Student: The target is a bacterial phospholipid/glycerol acyltransferase domain-containing protein: MILTSNNLVYKAVYHGARAFAEVFSTLEVEGWENVPNGACIFASNHQSMLDPPLIGSCLPREISFIARRSLFDNPVFGAVIRSCHSIPVDRGEADIGAIRVALAALAQGRGLLIFPEGTRSADGVIGEAKAGAGLLACKSGAPVVPIHIRGARDVLPRGAFFPVGGARVRVRFGRALGPADYDPGEGVAGRTMEASRRILEAIKALPDSQDLGL

The starting minibinder is: PSEAEREHQREVRLYFDFFRKLFDATLLAKSEVVEAYRNGELTEEEYRGSMRFLRAFMKFAANIAMGLLKDDPGAQRGMERMYQYHKALLNS

Predicted starting complex, target first:
Amino acid sequence: MILTSNNLVYKAVYHGARAFAEVFSTLEVEGWENVPNGACIFASNHQSMLDPPLIGSCLPREISFIARRSLFDNPVFGAVIRSCHSIPVDRGEADIGAIRVALAALAQGRGLLIFPEGTRSADGVIGEAKAGAGLLACKSGAPVVPIHIRGARDVLPRGAFFPVGGARVRVRFGRALGPADYDPGEGVAGRTMEASRRILEAIKALPDSQDLGL
Amino acid sequence: PSEAEREHQREVRLYFDFFRKLFDATLLAKSEVVEAYRNGELTEEEYRGSMRFLRAFMKFAANIAMGLLKDDPGAQRGMERMYQYHKALLNS
Repeated sequence: MILTSNNLVYKAVYHGARAFAEVFSTLEVEGWENVPNGACIFASNHQSMLDPPLIGSCLPREISFIARRSLFDNPVFGAVIRSCHSIPVDRGEADIGAIRVALAALAQGRGLLIFPEGTRSADGVIGEAKAGAGLLACKSGAPVVPIHIRGARDVLPRGAFFPVGGARVRVRFGRALGPADYDPGEGVAGRTMEASRRILEAIKALPDSQDLGL
Repeated sequence: PSEAEREHQREVRLYFDFFRKLFDATLLAKSEVVEAYRNGELTEEEYRGSMRFLRAFMKFAANIAMGLLKDDPGAQRGMERMYQYHKALLNS
């Protein structure tokens, strides 16, 4: 996979994530041919702080990310992730400012990675959807590419400072969903939550491919 | 060698492989920056800023590696040699 980018900070993070995955894990990527050119929403389950850089490193172009505002508190780290198109968001309810920035990124043709669960899963089991993913999808009309990531927790287990090596990480891109698949329609009560739920169900429906006795 | 020694050697090998890949990626990025500048795609200020970033990134990576290898002076010396080799190429 060759990244097309003029952003030196993004390249450093991208190649750092690639090198990290290659040395400390076996990274398997499936279905990258399902990724459309131009604007789309990448919707993934979330189990690890490594999920954004691992998923981003599977793509041949820069994408935008949603990140908790507290990650921007360190001025150096915050500058790095901001240069990687991370959009700060406050915990909980939809952040109008963050939504506007995310929609602008999609309007400019950029991909946007979101996690419909809103938080990392504590045990790797996919939890309940939050309305934010559905809101962005319904307002933008963008294709939604469901992603299932597995094994990222094993690369750097909770509380570990050093990677242990030997983890198997799998990133699977599913068939893109259009508005006809995810949007229940204007005027429907709970429209954005239902859209988020449909997107999360598409993630859950992605089969684990080729389990060779891990 | 003992099991503990084999595991330590495995970890050192993994760290060398990882940082070698980072240093190699920095040199690739340098080649791309030089080509972009030669083609008129970067101003002189952008070129100089890019080169400062690449040098800082490689040094930062080397500092992390030295910290991870703090208890193995032989491995630290090897890492320092690898860093100095790549640094020389970056500045050439």

Where do they meet?

Tutor: Along a mostly hydrophobic helical surface and a loop of the target. From the binder's first helix, L14, Y15, D17, F18 and K21 cover target A19, F20, V23, F24 and loop residue F162, while E32 forms a salt bridge with target K11. From its second helix, F53 and L54 meet the patch of target L8, V9 and A12, and L68 reaches target F162. Every structure and effect here is computed, and none rests on a binding measurement.

Student: What does Y to W at position 15 do, together with L to T at position 22?

Tutor: This mutant is predicted to bind far more weakly than the start. Binder Y15 rests against target F24 and F162, and binder L22 grazes target G16 and A19. The mutant has no reliable placement, and neither mutation can be blamed alone.

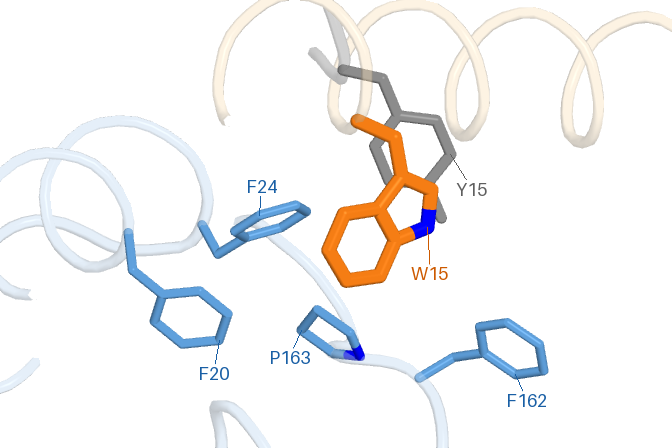
Y to W at position 15, with the old side chain gray, the new one orange, and target F20, F24, F162 and P163 blue. The close-ups each come from a single predicted structure, whose polar contacts are dashed; the discussion ignores those that don't recur across predictions.

Student: And F to Y at position 18?

Tutor: That is predicted to be severely damaging. Binder F18 sits among target A19, F20, V23 and F24. The mutant's arrangement is uncertain, but an added hydroxyl would probably lack a partner in such nonpolar surroundings.

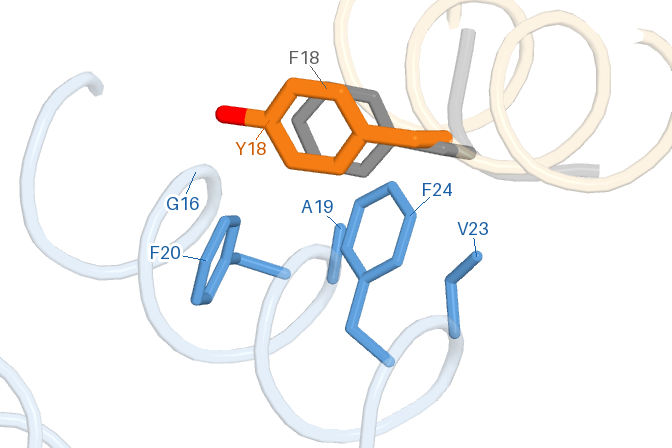
F to Y at position 18, beside target A19, F20, V23 and F24.

Student: What about Y to F at position 15?

Tutor: It is expected to reduce affinity sharply. The ring that meets target F24 and F162 remains, yet no convincing complex emerges. The hydroxyl may matter, though the contacts don't show why.

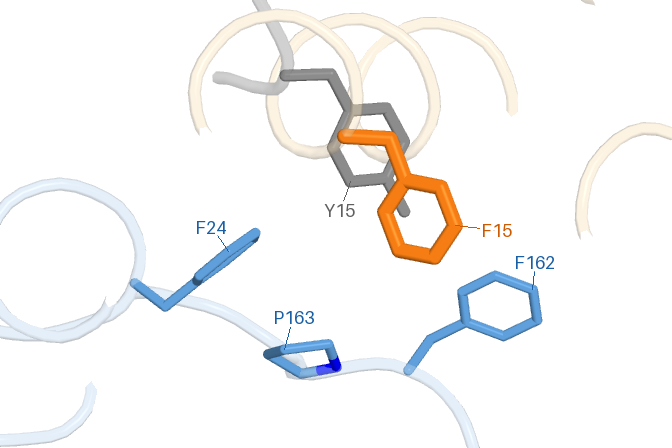
Y to F at position 15, near target F24, F162 and P163.

Student: How does D to R at position 17 fare?

Tutor: It is predicted to be advantageous, and this mutant becomes the running best. Both side chains lie against target V23, so packing doesn't explain it. Perhaps a positive charge suits nearby target E22 better than a negative one.

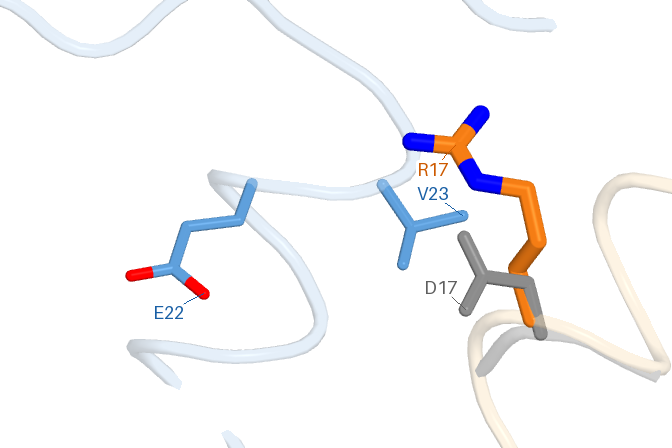
D to R at position 17, with target E22 and V23.

Student: From there, R to G at position 17 with L to F at position 54?

Tutor: The pair is predicted to be very damaging. Binder R17 leans on target V23 and binder L54 brushes target L8, while the mutant's contacts are uncertain. Glycine may loosen the helix, or phenylalanine may crowd its neighbours.

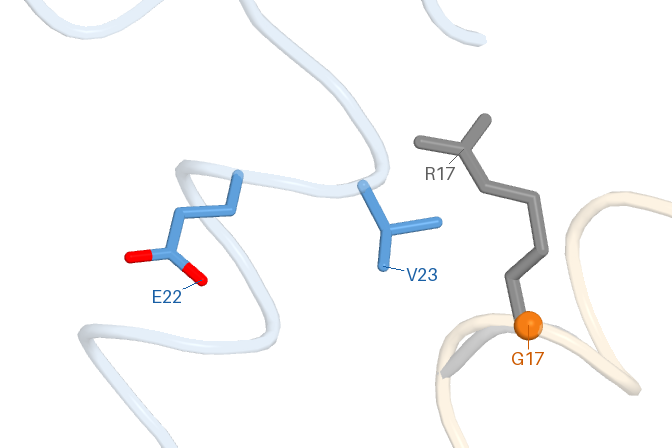
R to G at position 17, overlaid on the earlier pose beside target E22 and V23.

Student: What of L to N at position 22?

Tutor: This mutant is predicted to bind more weakly, with no dependable placement. Leucine only skims target G16 and A19, but a polar amide may fit that hydrophobic margin poorly.

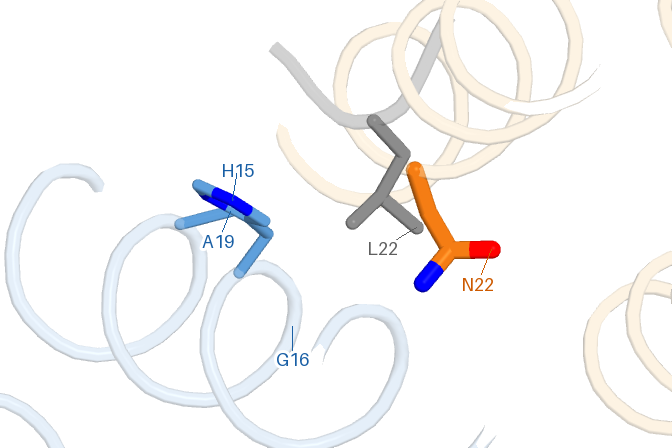
L to N at position 22, near target H15, G16 and A19.

Student: And Y to D at position 15?

Tutor: That is expected to reduce affinity greatly. In the running best, binder Y15 contacts target F162; with aspartate, the fit is unresolved. Since phenylalanine also fares badly, the position seems to need something particular to tyrosine.

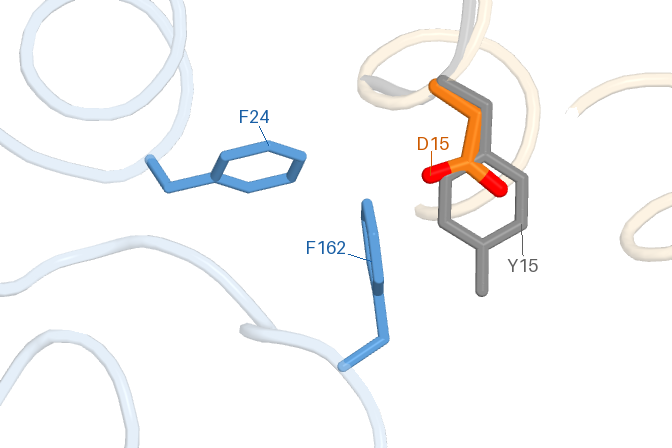
Y to D at position 15, superimposed on the earlier pose with target F24 and F162.

Student: What happens with F to S at position 18?

Tutor: Much weaker binding is predicted, and no clear arrangement. The ring spans target A19, F20, V23, F24 and now F162, a space that small, polar serine presumably cannot fill.

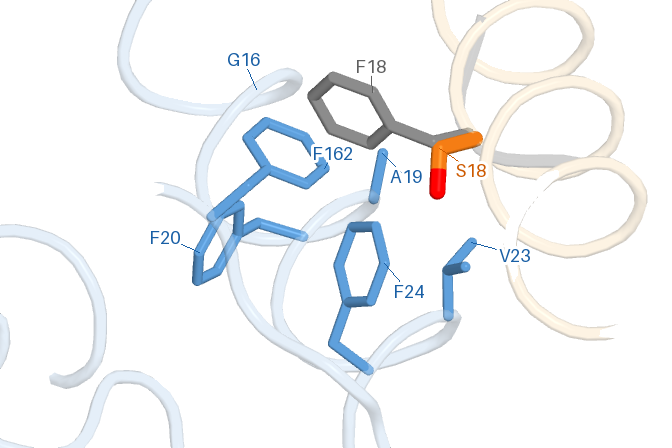
F to S at position 18, set on the earlier pose among target A19, F20, V23 and F24.

Student: How about L to I at position 14 with E to D at position 32?

Tutor: Together they are predicted to be highly damaging. Binder L14 covers target V23 and F24, and binder E32 pairs with target K11. The mutant cannot be placed reliably; altered branching might spoil the packing, or the shorter acid might miss the lysine.

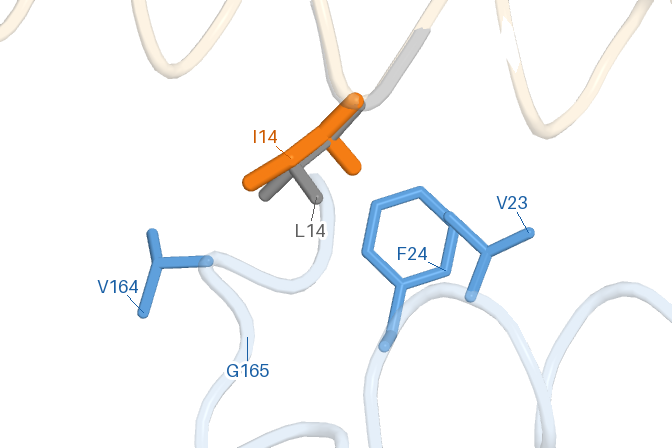
L to I at position 14, overlaid on the earlier pose near target V23, F24 and V164.

Student: And S to D at position 50?

Tutor: It is expected to enhance affinity, so D50 joins R17 in the running best. On the second helix, serine hardly reaches target L8, whereas aspartate settles against it. The extra reach may help, as no salt bridge appears.

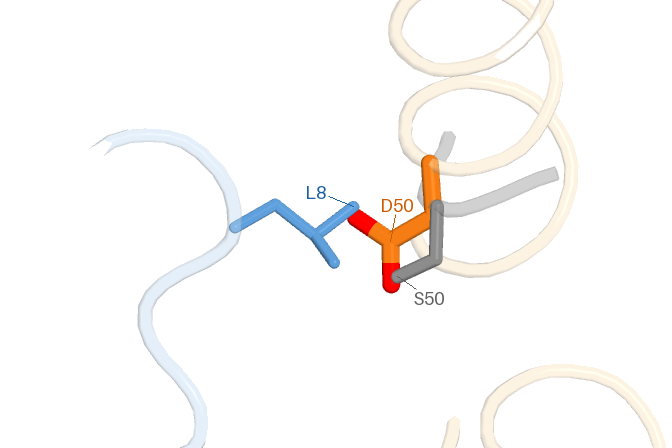
S to D at position 50, beside target L8.

Student: What does L to I at position 14 do alone?

Tutor: This mutant is predicted to bind far more weakly. Isoleucine keeps target F24 but loses V23. Binder R10 also loses a hydrogen bond to the backbone of target V164, although binder V33 gains contact with target L8. Branching nearer the backbone may shift how the helix sits.

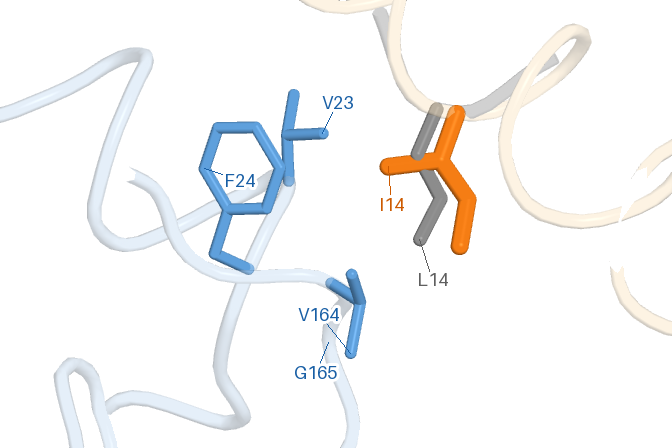
L to I at position 14, with target V23, F24, V164 and G165.

Student: What about A to M at position 29 with A to L at position 61?

Tutor: This mutant is predicted to bind much more tightly, and both mutations enter the running best. Binder A29 scarcely meets target L8, but M29 extends from the first helix across target L8, K11, A12 and H15. Binder L22 also closes onto target A19. Position 61 has no lasting target contact either way, so flexible methionine filling a gap is plausible, but the two effects aren't separated.

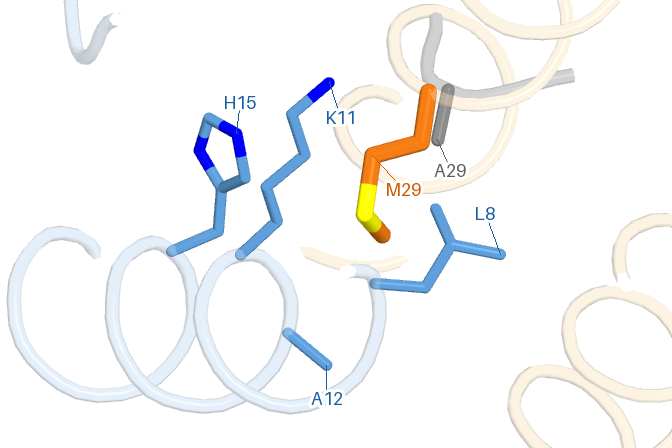
A to M at position 29, among target L8, K11, A12 and H15.

Student: Then M to R at position 29?

Tutor: That is predicted to be strongly damaging. Methionine's fit against target L8, K11, A12 and H15 gives way to an uncertain complex. Arginine is long too, but its charge probably suits neither burial nor target K11.

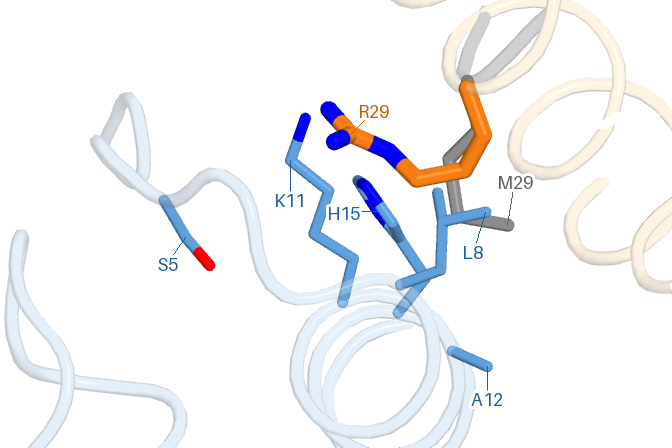
M to R at position 29, placed on the earlier pose with target L8, K11, A12 and H15.

Student: And F to R at position 18?

Tutor: It is expected to reduce affinity steeply. No trustworthy placement results, likely because a charged group replaces the ring in the hydrophobic cluster around target F20 and F24.

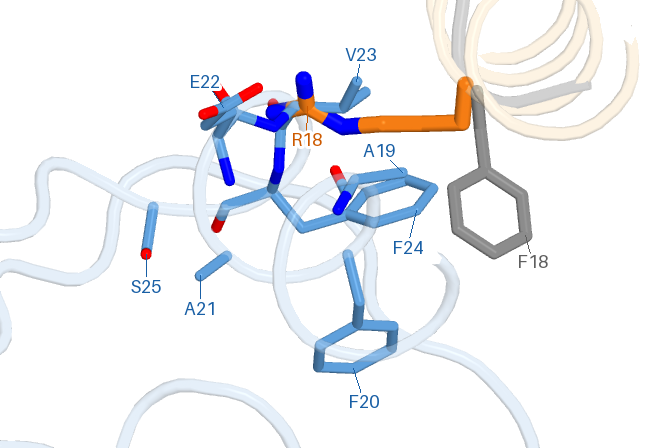
F to R at position 18, overlaid on the earlier pose near target A19, F20, V23 and F24.

Student: How does E to D at position 11 fare?

Tutor: It is predicted to be tolerated, with essentially no change, and the running best keeps E11. This first-helix glutamate only grazes target V164, and aspartate makes no persistent contact, so there seems little to lose.

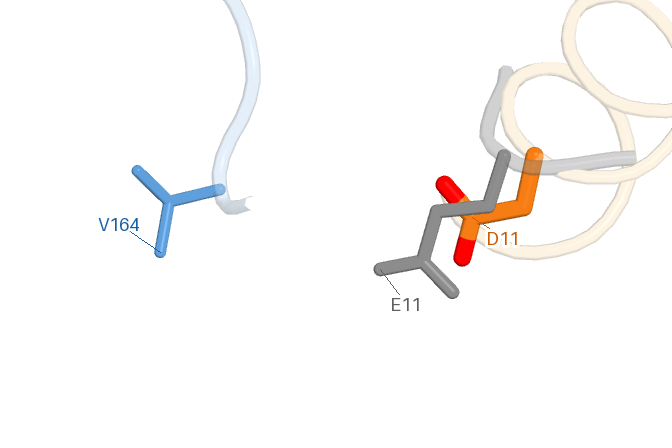
E to D at position 11, near target V164.

Student: What about D to N at position 50 with F to I at position 53?

Tutor: The pair is expected to reduce affinity. Binder N50 still meets target L8, while I53 keeps target L8 but gives up V9 and A12. Lost ring coverage is a likely cause, though removing the charge could contribute.

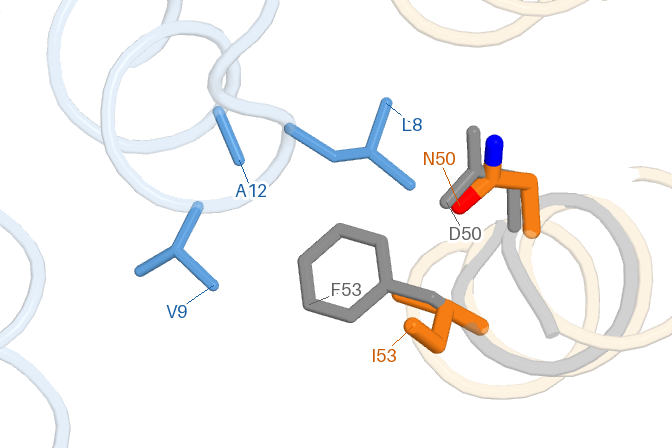
F to I at position 53 and D to N at position 50, with target L8, V9 and A12.

Student: And F to N at position 18?

Tutor: This mutant is predicted to bind much more weakly. Its contacts are unresolved, but a short amide seems a poor substitute for a ring lying against target A19, F20, V23, F24 and F162.

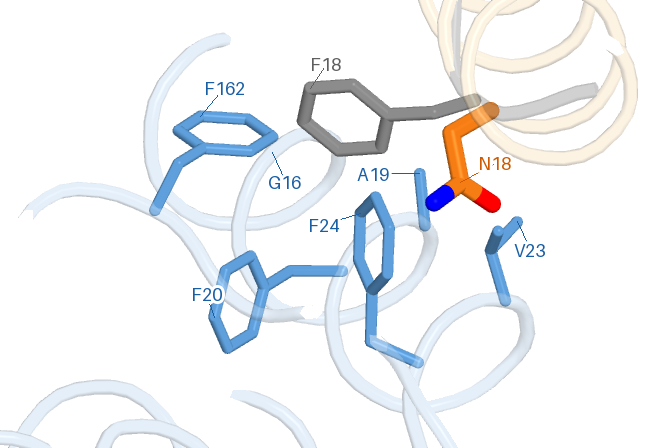
F to N at position 18, superimposed on the earlier pose among target A19, F20, V23, F24 and F162.

Student: Which design comes out best overall?

Tutor: The one carrying D to R at position 17, A to M at position 29, S to D at position 50 and A to L at position 61: PSEAEREHQREVRLYFRFFRKLFDATLLMKSEVVEAYRNGELTEEEYRGDMRFLRAFMKFLANIAMGLLKDDPGAQRGMERMYQYHKALLNS

It is predicted to bind far more tightly than the start, with a confidently modelled interface.

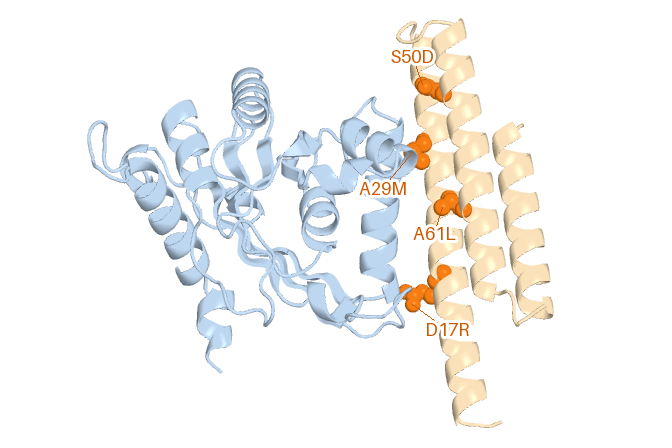
The final complex, with the target pale blue, the binder pale orange and side chains that differ from the start as orange spheres.

Student: So what does this target want from a binder?

Tutor: The predictions favor closely fitted hydrophobic packing at both ends of the site. Around target V23, F24 and F162, that means binder leucine at 14, tyrosine at 15 and phenylalanine at 18. Around target L8 and A12, they favor aspartate over serine at 50 and a long, uncharged methionine at 29, seen only alongside leucine at 61. A ring at 53 probably helps too.

Charges appear best placed beside complementary ones: binder K21 and E32 form salt bridges with target E22 and K11 respectively, though neither is tested alone, and arginine is preferred to aspartate at 17. The predictions argue against polar or charged replacements at 18, asparagine at 22 and arginine at 29. They also disfavor seemingly conservative mutations at 14, 15 and 18, where a single hydroxyl or a moved branch carries a large expected cost.